User: The target is a bacterial FAS1-like dehydratase domain-containing protein.

Target sequence: MNDDIPDAAFKLIGVEKRREYLVTKKDIRRFAQAIGDPNPLYYDEEYAKGTRFKSIVAPPLFGQAFGFEDVPPEQLQLDGSPIEAAIPIPARKLVGGGSVFENFIRFKPGDKIIVQSKITDIYTKQGKRGRLYFIVHETCFYKQMNELAAREVTTFIKRR

Starting minibinder: MNRDALLEAAKKYFEEQGESVDDLRRQVQRLAQKDDDEEGEDNQTYKLSFIIRLYIIVNFLLSQ

This is the structural model for those sequences.
């Protein structure tokens, strides 16, 4: 049985995907509700005018709301990625991972965001319950004029 | 798989990982409080377990 990473999986490293997203007050409000944050900065325009932002801004983790492909839910994998982005490795059980999310510039309603993502690495390690497969994914969020507003590096850990 | 199926799969995964939904909600709320405490800062870095990341995504999808 060959547990090595197939050539087809290695060919996915470095392949960039790009899409656009328009930030709205509605999405900001719903994301703040989803994380349970009642801060009026996300809901109340008059309150937000009095802050250093002078407007409603999204919570720092807002990129989570649109870091995945815009596909119907039936096409999403458990990790939130599209089924068509499935990596051809001999492992499907998600057993761990984590991410580092950096926010450099807050998103505001009306921002057009370029979301650019790629797999940067795929590798294996021997674990106690068999071979572990590590997939490292990078997503960058650009505002107008190619300003980097946020970046997320996520590692997914899968096994047989 | 529709929206309900994704939610059920995620709930099963949370249970398999030994995490209660209430604990996940509280962890996310602590992250939100950190944001409030650091309101004046532009450059913020967050380290998220995959299970917390999944929880945030699922809750947002359900809010649509």
């Amino acid at each position: 049985m060959n547990d090595d990473i197939p050539d087809a999986a290695f060919k996915l490293i470095g392949v960039e995907k790009r899409r656009e997203y328009l930030v709205t007050k509605k999405d900001i409000r719903r994301f703040a509700q989803a994380i349970g944050d009642p801060n009026p900065l996300y809901y109340d325009e008059e309150y937000a005018k009095g802050t250093r932002f002078k407007s409603i801004v999204a919570p720092p983790l807002f990129g989570q709301a649109f870091g995945f492909e815009d596909v119907p839910p039936e096409q999403l994998q458990l990790d939130g990625s599209p089924i068509e982005a499935a990596i051809p490795i001999p492992a499907r059980k998600l057993v761990g991972g984590g991410s580092v999310f950096e926010n450099f510039i807050r998103f505001k309603p009306g921002d057009k965001i370029i979301v650019q993502s790629k797999i940067t690495d795929i590798y294996t390690k021997q674990g106690k319950r068999g071979r572990l497969y590590f997939i490292v994914h990078e997503t960058c969020f650009y505002k107008q004029m190619n300003e980097l507003a946020a970046r997320e590096v996520t590692t997914f850990i899968k096994r047989r | 798989m529709n929206r309900d199926a994704l939610l059920e799969a995620a709930k099963k995964y949370f249970e398999e990982q030994g995490e209660s939904v209430d604990d996940l909600r509280r962890q996310v709320q602590r992250l939100a409080q950190k944001d409030d405490d650091e309101e004046g800062e532009d450059n913020q870095t967050y380290k998220l377990s995959f299970i917390i990341r999944l929880y945030i995504i699922v809750n947002f999808l359900l809010s649509q």

Reply: All structures and binding changes here are computed predictions, not experimental observations.

User: Binder Arg53 forms a salt bridge with target Glu152 and touches Gln64 and Thr154. What does R53Y do to affinity?

Reply: It lowers predicted affinity, so the starting design remains the template. The tyrosine reaches target Ser99 and Phe156, but the salt bridge disappears and the binder shifts. This site probably prefers a positive charge.

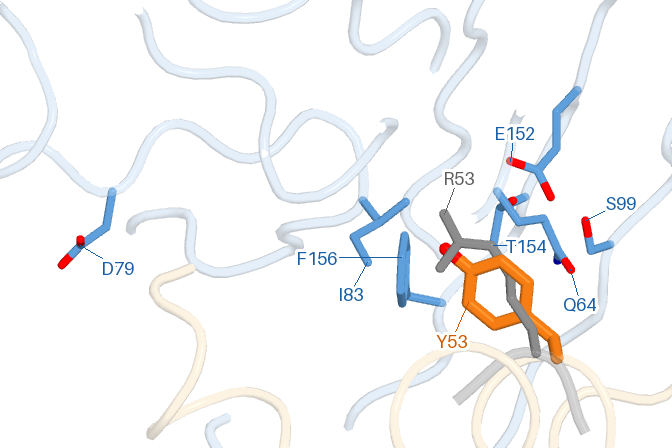
R53Y, with the old side chain gray, the new one orange, and target residues including Gln64 and Glu152 blue. Only one of the repeated predictions is pictured each time, with dashes for its possible hydrogen bonds; the text follows the consensus of the predictions, so the two can differ.

User: Binder Gln64 grazes target Asp27 and Arg30. With Q64P, does the binder hold on differently?

Reply: Yes, it is predicted to hold better, and this mutant becomes the template. Binder Pro64 gains a backbone hydrogen bond with target Arg29, and binder Phe60 gains one with target Arg30. Proline's rigidity may steady the tail.

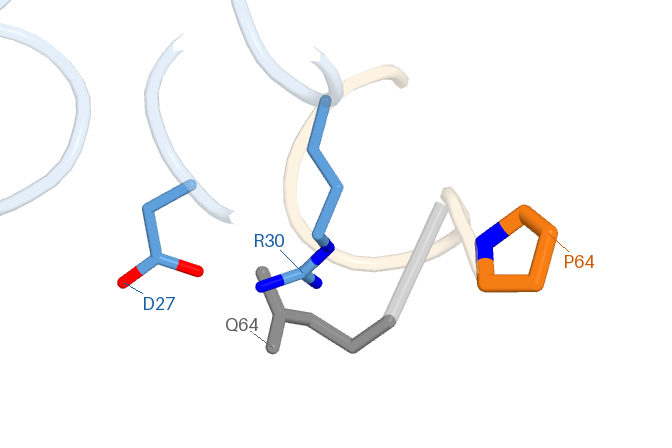
Q64P beside target Asp27 and Arg30.

User: Binder Val28 rests against target Ile35. Is binding up, down or flat after V28T?

Reply: Flat, in the prediction, so valine stays. Threonine keeps the contact, probably because its branched shape is similar.

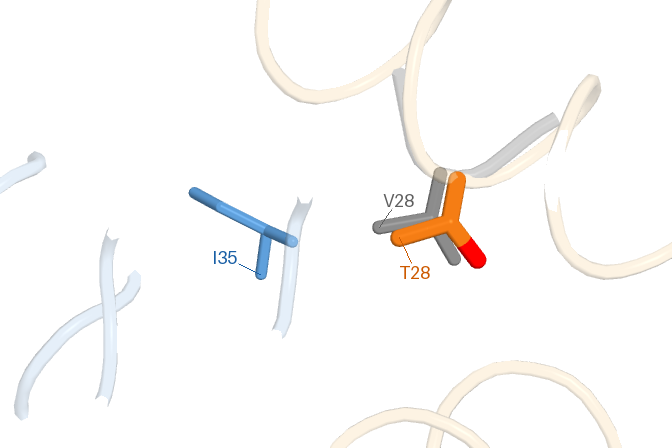
V28T beside target Ile35.

User: Binder Asn43 touches target Phe104, and binder Tyr46 lies against target Pro60 and Leu61. Would N43R with Y46F hurt the grip?

Reply: No, the modelled grip improves, and both replacements enter the template. The arginine adds a salt bridge to target Glu102, while the phenylalanine adds packing against target Phe101. Either charge pairing or a more hydrophobic ring could be responsible.

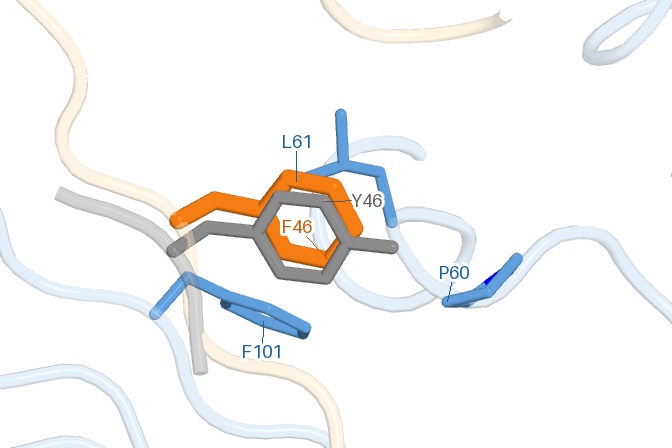
Y46F among target Pro60, Leu61 and Phe101.

User: Binder Ala5 has no lasting contact, Asp35 sits by target Pro60 and Asp37, and binder Asp42 and Arg53 pair with target Arg52 and Glu152, respectively. What do A5E, D35S, D42G and R53K do to affinity?

Reply: They raise predicted affinity, and all join the template. The lysine keeps the salt bridge, hydrogen-bonds to target Gln64 and touches Ser99. The serine still meets target Pro60 and probably relieves repulsion from Asp37. The glycine gives up a salt bridge, and the glutamate stays off the interface. No single replacement can be credited.

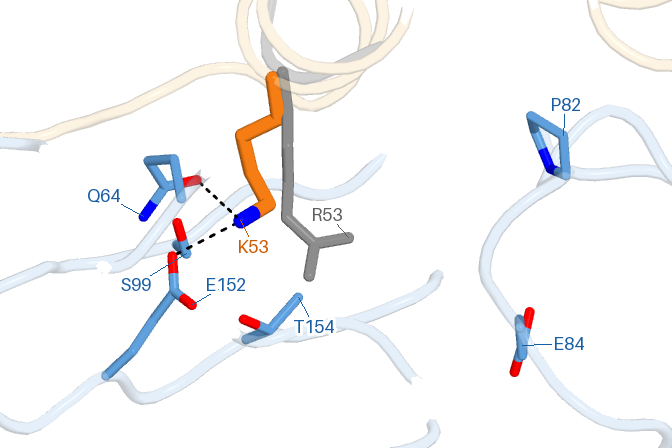
R53K near target Gln64, Ser99 and Glu152.

User: Binder Tyr13 touches target Gly80, and binder Asp36 hydrogen-bonds to target Asn39 and Tyr42. Binder Phe46 covers target Pro60 and Leu61, while binder Phe60 meets target Asp27, Arg30, Phe31 and Ala65. Do Y13E, D36N, F46Y and F60M change the hold?

Reply: Yes, the predicted hold is far weaker, so the template stands. The glutamate loses contact, and the methionine retains only target Phe31 and Ala65. Lost aromatic packing may outweigh the asparagine's new hydrogen bonds to target Arg106 and Arg52.

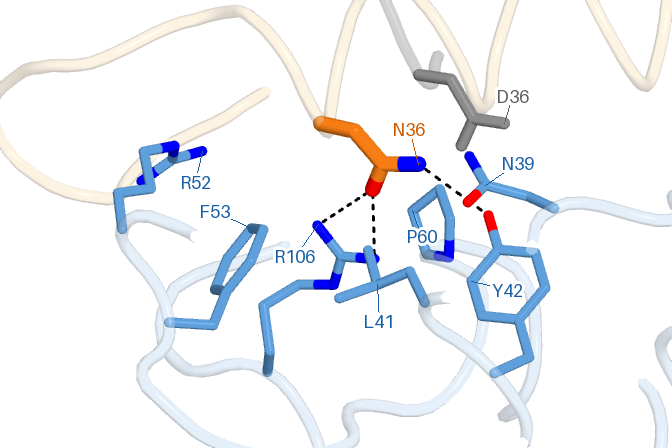
D36N near target Asn39, Tyr42, Arg52 and Arg106.

User: Binder Asp36 also lies near target Asp37, and binder Phe50 contacts target Leu94, Gly97 and Phe156. Up, down or flat after D36R and F50L?

Reply: Predicted binding is flat, and neither is kept. The arginine trades the aspartate's hydrogen bonds for a salt bridge with target Asp37, while leucine covers the ring's patch. These may be even exchanges.

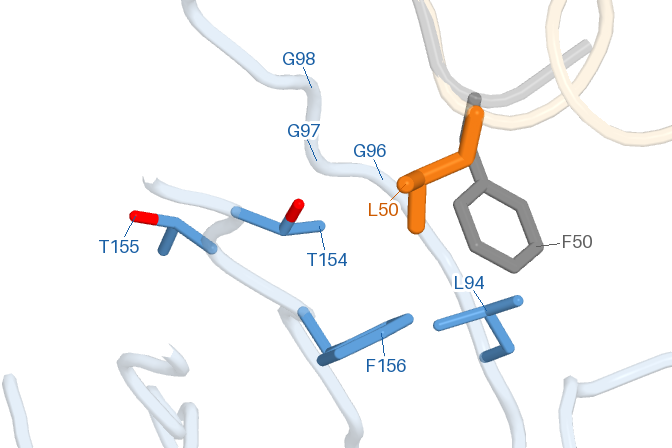
F50L against target Leu94, Gly97 and Phe156.

User: Binder Leu31 and Phe46 both touch target Leu61, while binder Glu5 and Leu54 lack stable contacts. Would E5Q, L31N, F46Y and L54I hurt the grip?

Reply: Yes, they weaken predicted binding and are dropped. The tyrosine keeps the ring's contacts and the isoleucine reaches target Leu78, but the asparagine only skims target Leu61. A polar side chain probably suits that greasy spot poorly.

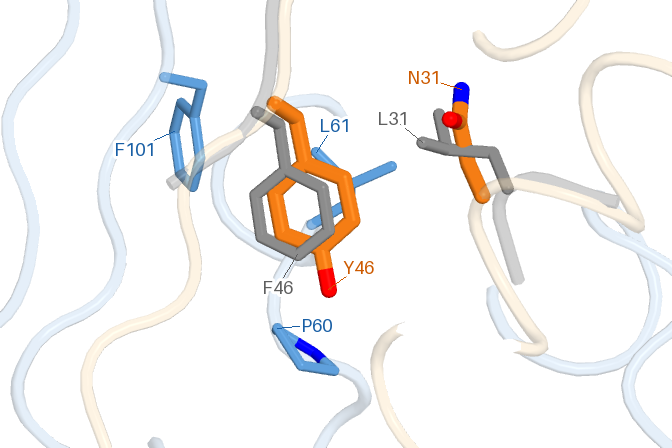
F46Y and L31N around target Pro60, Leu61 and Phe101.

User: Binder Leu31 leans on target Leu61, and binder Lys53 engages target Gln64, Ser99 and Glu152. What do L31A and K53R do to affinity?

Reply: They lower it sharply in the prediction, leaving the template unchanged. The binder shifts, the alanine misses target Leu61, and the arginine keeps only the salt bridge. Either loss could matter.

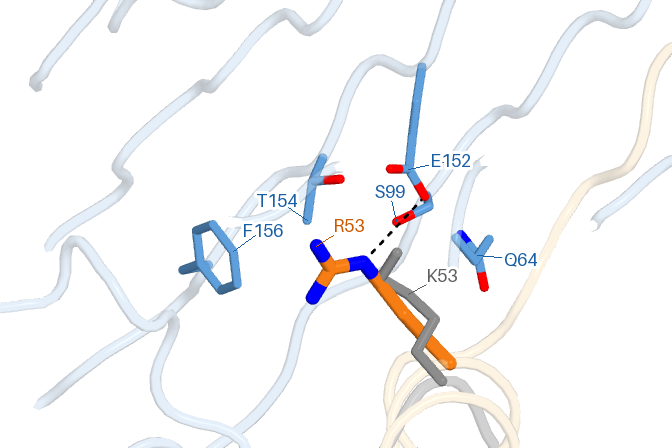
K53R near target Gln64, Ser99 and Glu152.

User: Binder Leu31 and Ser35 touch target Leu61 and Pro60, respectively. Does a mutant with L31R and S35D hold on differently?

Reply: Yes, it is expected to hold far less well, and is set aside. The arginine finds no stable partner, while the aspartate still touches target Pro60. Losing the leucine's hydrophobic contact is again a plausible cause.

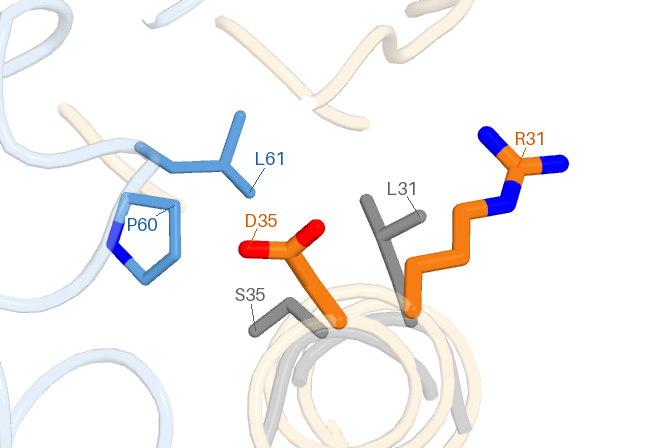
S35D and L31R beside target Pro60 and Leu61.

User: Binder Ser63 touches target Arg30 and makes a backbone hydrogen bond with it. Up, down or flat after S63Q?

Reply: Computed binding is flat, so serine stays. Glutamine keeps those interactions and reaches target Gln33, which apparently adds little.

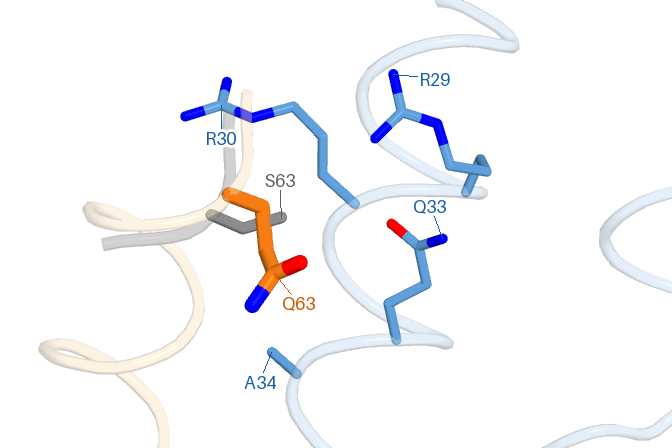
S63Q near target Arg30 and Gln33.

User: Binder Val28 and Ile56 both contact target Ile35, and the latter also meets target Phe31. Would V28F with I56M hurt the grip?

Reply: Yes, predicted binding weakens greatly, and neither is adopted. The phenylalanine reaches target Leu61, the methionine loses target Ile35, and the binder moves. Compact, branched side chains may fit this space better.

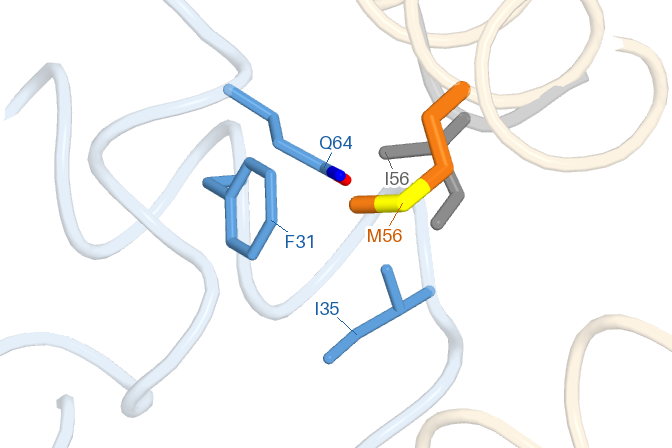
I56M near target Phe31, Ile35 and Gln64.

User: Binder Glu39 makes a backbone hydrogen bond with target Arg52, and binder Arg43 engages target Glu102 and Phe104. What do E39Q and R43H do to affinity?

Reply: Nothing meaningful; predicted affinity holds steady, and the template stays. The backbone bond survives, and the histidine touches both partners, hydrogen-bonding to target Glu102. A salt bridge seems dispensable here.

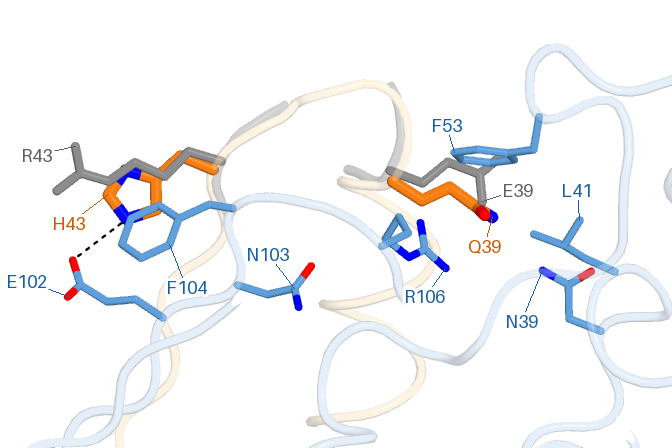
E39Q and R43H with target residues including Glu102 and Phe104.

User: Binder Met1 touches target Leu76, while binder Asn2 has no regular partner. Binder Asp36 bonds to target Asn39 and Tyr42, and binder Phe60 nestles by target Phe31. Do M1L, N2L, D36G and F60R change the hold?

Reply: Yes, the modelled hold is much weaker, so none is kept. The leucines make little contact, the glycine loses the hydrogen bonds, and the arginine retains only target Ala65. Removing the ring may contribute, though its effect is not isolated.

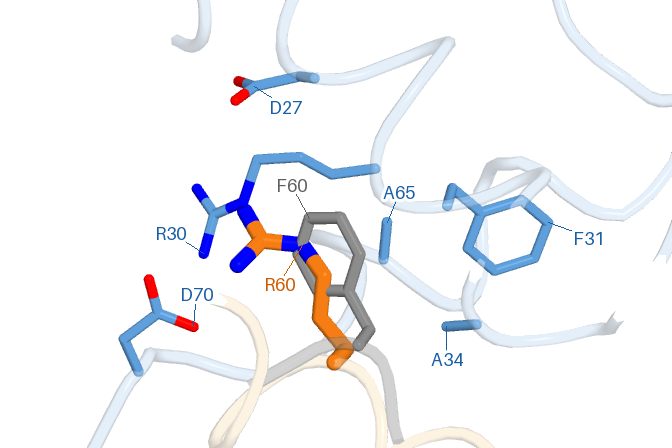
F60R near target Arg30, Phe31 and Ala65.

User: Binder Phe46, Phe50 and Phe60 cover the patches around target Pro60, Leu94 and Phe31, respectively, while binder Leu54 lacks a lasting contact. Up, down or flat after F46A, F50L, L54I and F60M?

Reply: Predicted binding is far down, and the template stands. The new leucine and methionine preserve their sites' contacts, but the alanine loses target Pro60 and the binder shifts. That suggests the ring at binder position 46 helps seat it.

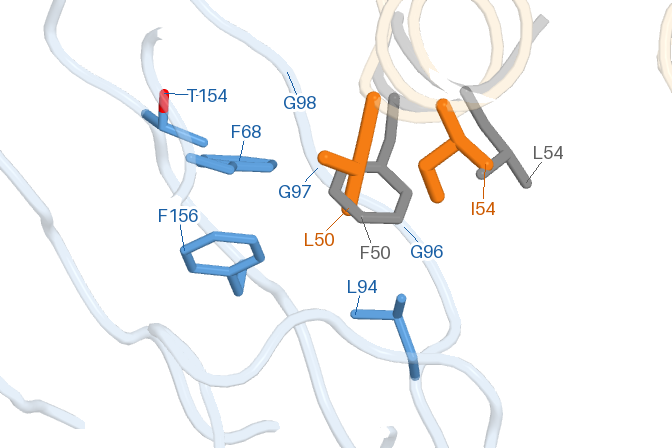
F50L and L54I near target Phe68, Leu94 and Phe156.

User: Binder Gly40 grazes target Arg52, and binder Lys47 brushes target Ser99 and Val100. Binder Asn59 hydrogen-bonds to target Ala34's backbone, and binder Phe60 sits against target Arg30 and Phe31. Would G40N, K47M, N59L and F60K hurt the grip?

Reply: Yes, severely in the prediction, so all are dropped. The methionine settles against target Val100, but the leucine loses the hydrogen bond and the lysine touches only target Ala65 and Phe66. Poorer anchoring on the target helix is a likely cause.

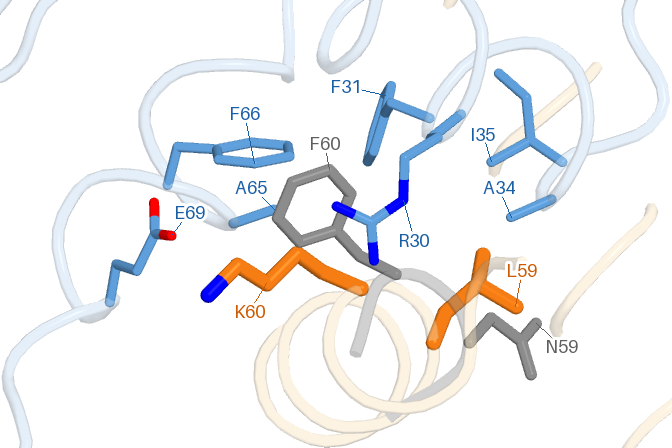
F60K and N59L near target Phe31, Ala34 and Ala65.

User: Binder Phe50 meets target Leu94, Gly97 and Phe156, and binder Ile56 meets target Phe31 and Ile35. What do F50R and I56Y do to affinity?

Reply: They lower predicted affinity greatly and are not kept. The arginine loses target Gly97 and Phe156, the tyrosine reaches target Gln64, and binder Asn59 leaves target Ala34. Charge on a hydrophobic patch, crowding by tyrosine, or both could explain it.

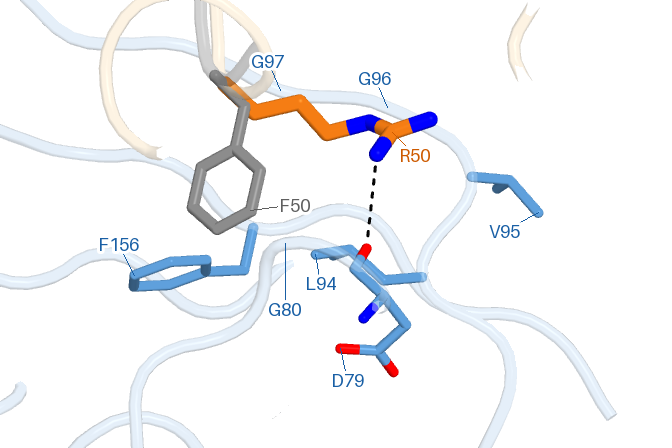
F50R near target Leu94, Gly96 and Phe156.

User: Which design is best overall?

Reply: The template carrying A5E, D35S, D42G, N43R, Y46F, R53K and Q64P, which is predicted to bind far better than the start, with a confidently modelled interface.

Final sequence: MNRDELLEAAKKYFEEQGESVDDLRRQVQRLAQKSDDEEGEGRQTFKLSFIIKLYIIVNFLLSP

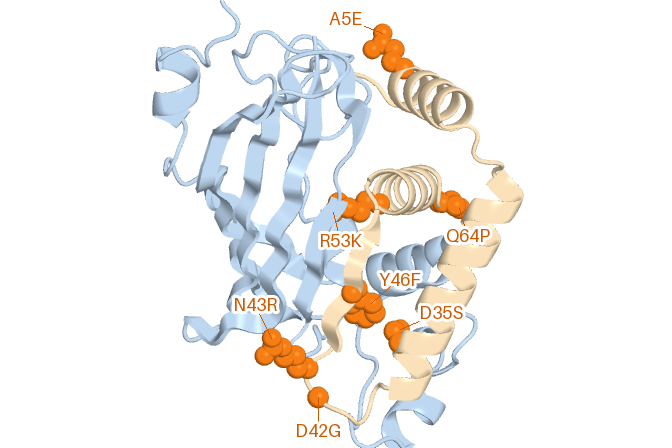
The final complex, with the target pale blue, the binder pale orange, and side chains that differ from the start as orange spheres.

User: What does this target want from a binder?

Reply: The predictions favor a binder strand whose Gln44, Phe46 and Leu48 pair through the backbone with target Asn103, Phe101 and Ser99. Hydrophobic contacts surround it: binder Leu31 and Phe46 on target Leu61, compact binder Val28 and Ile56 on target Ile35, and binder Phe60 on target Phe31. Binder position 50 suits phenylalanine, or perhaps leucine, against target Leu94 and Phe156.

They also favor binder Lys53 facing target Glu152, a hydrogen-bond donor at 43 facing target Glu102, a neutral residue at binder position 35, and a terminal proline. Of these, only the proline shows a benefit on its own.

In the binder, the predictions argue against tyrosine at 53 and, on evidence from combined replacements, against small or polar residues at 31, extra bulk at 28 and 56, charge at 50, and losing the rings at 46 and 60.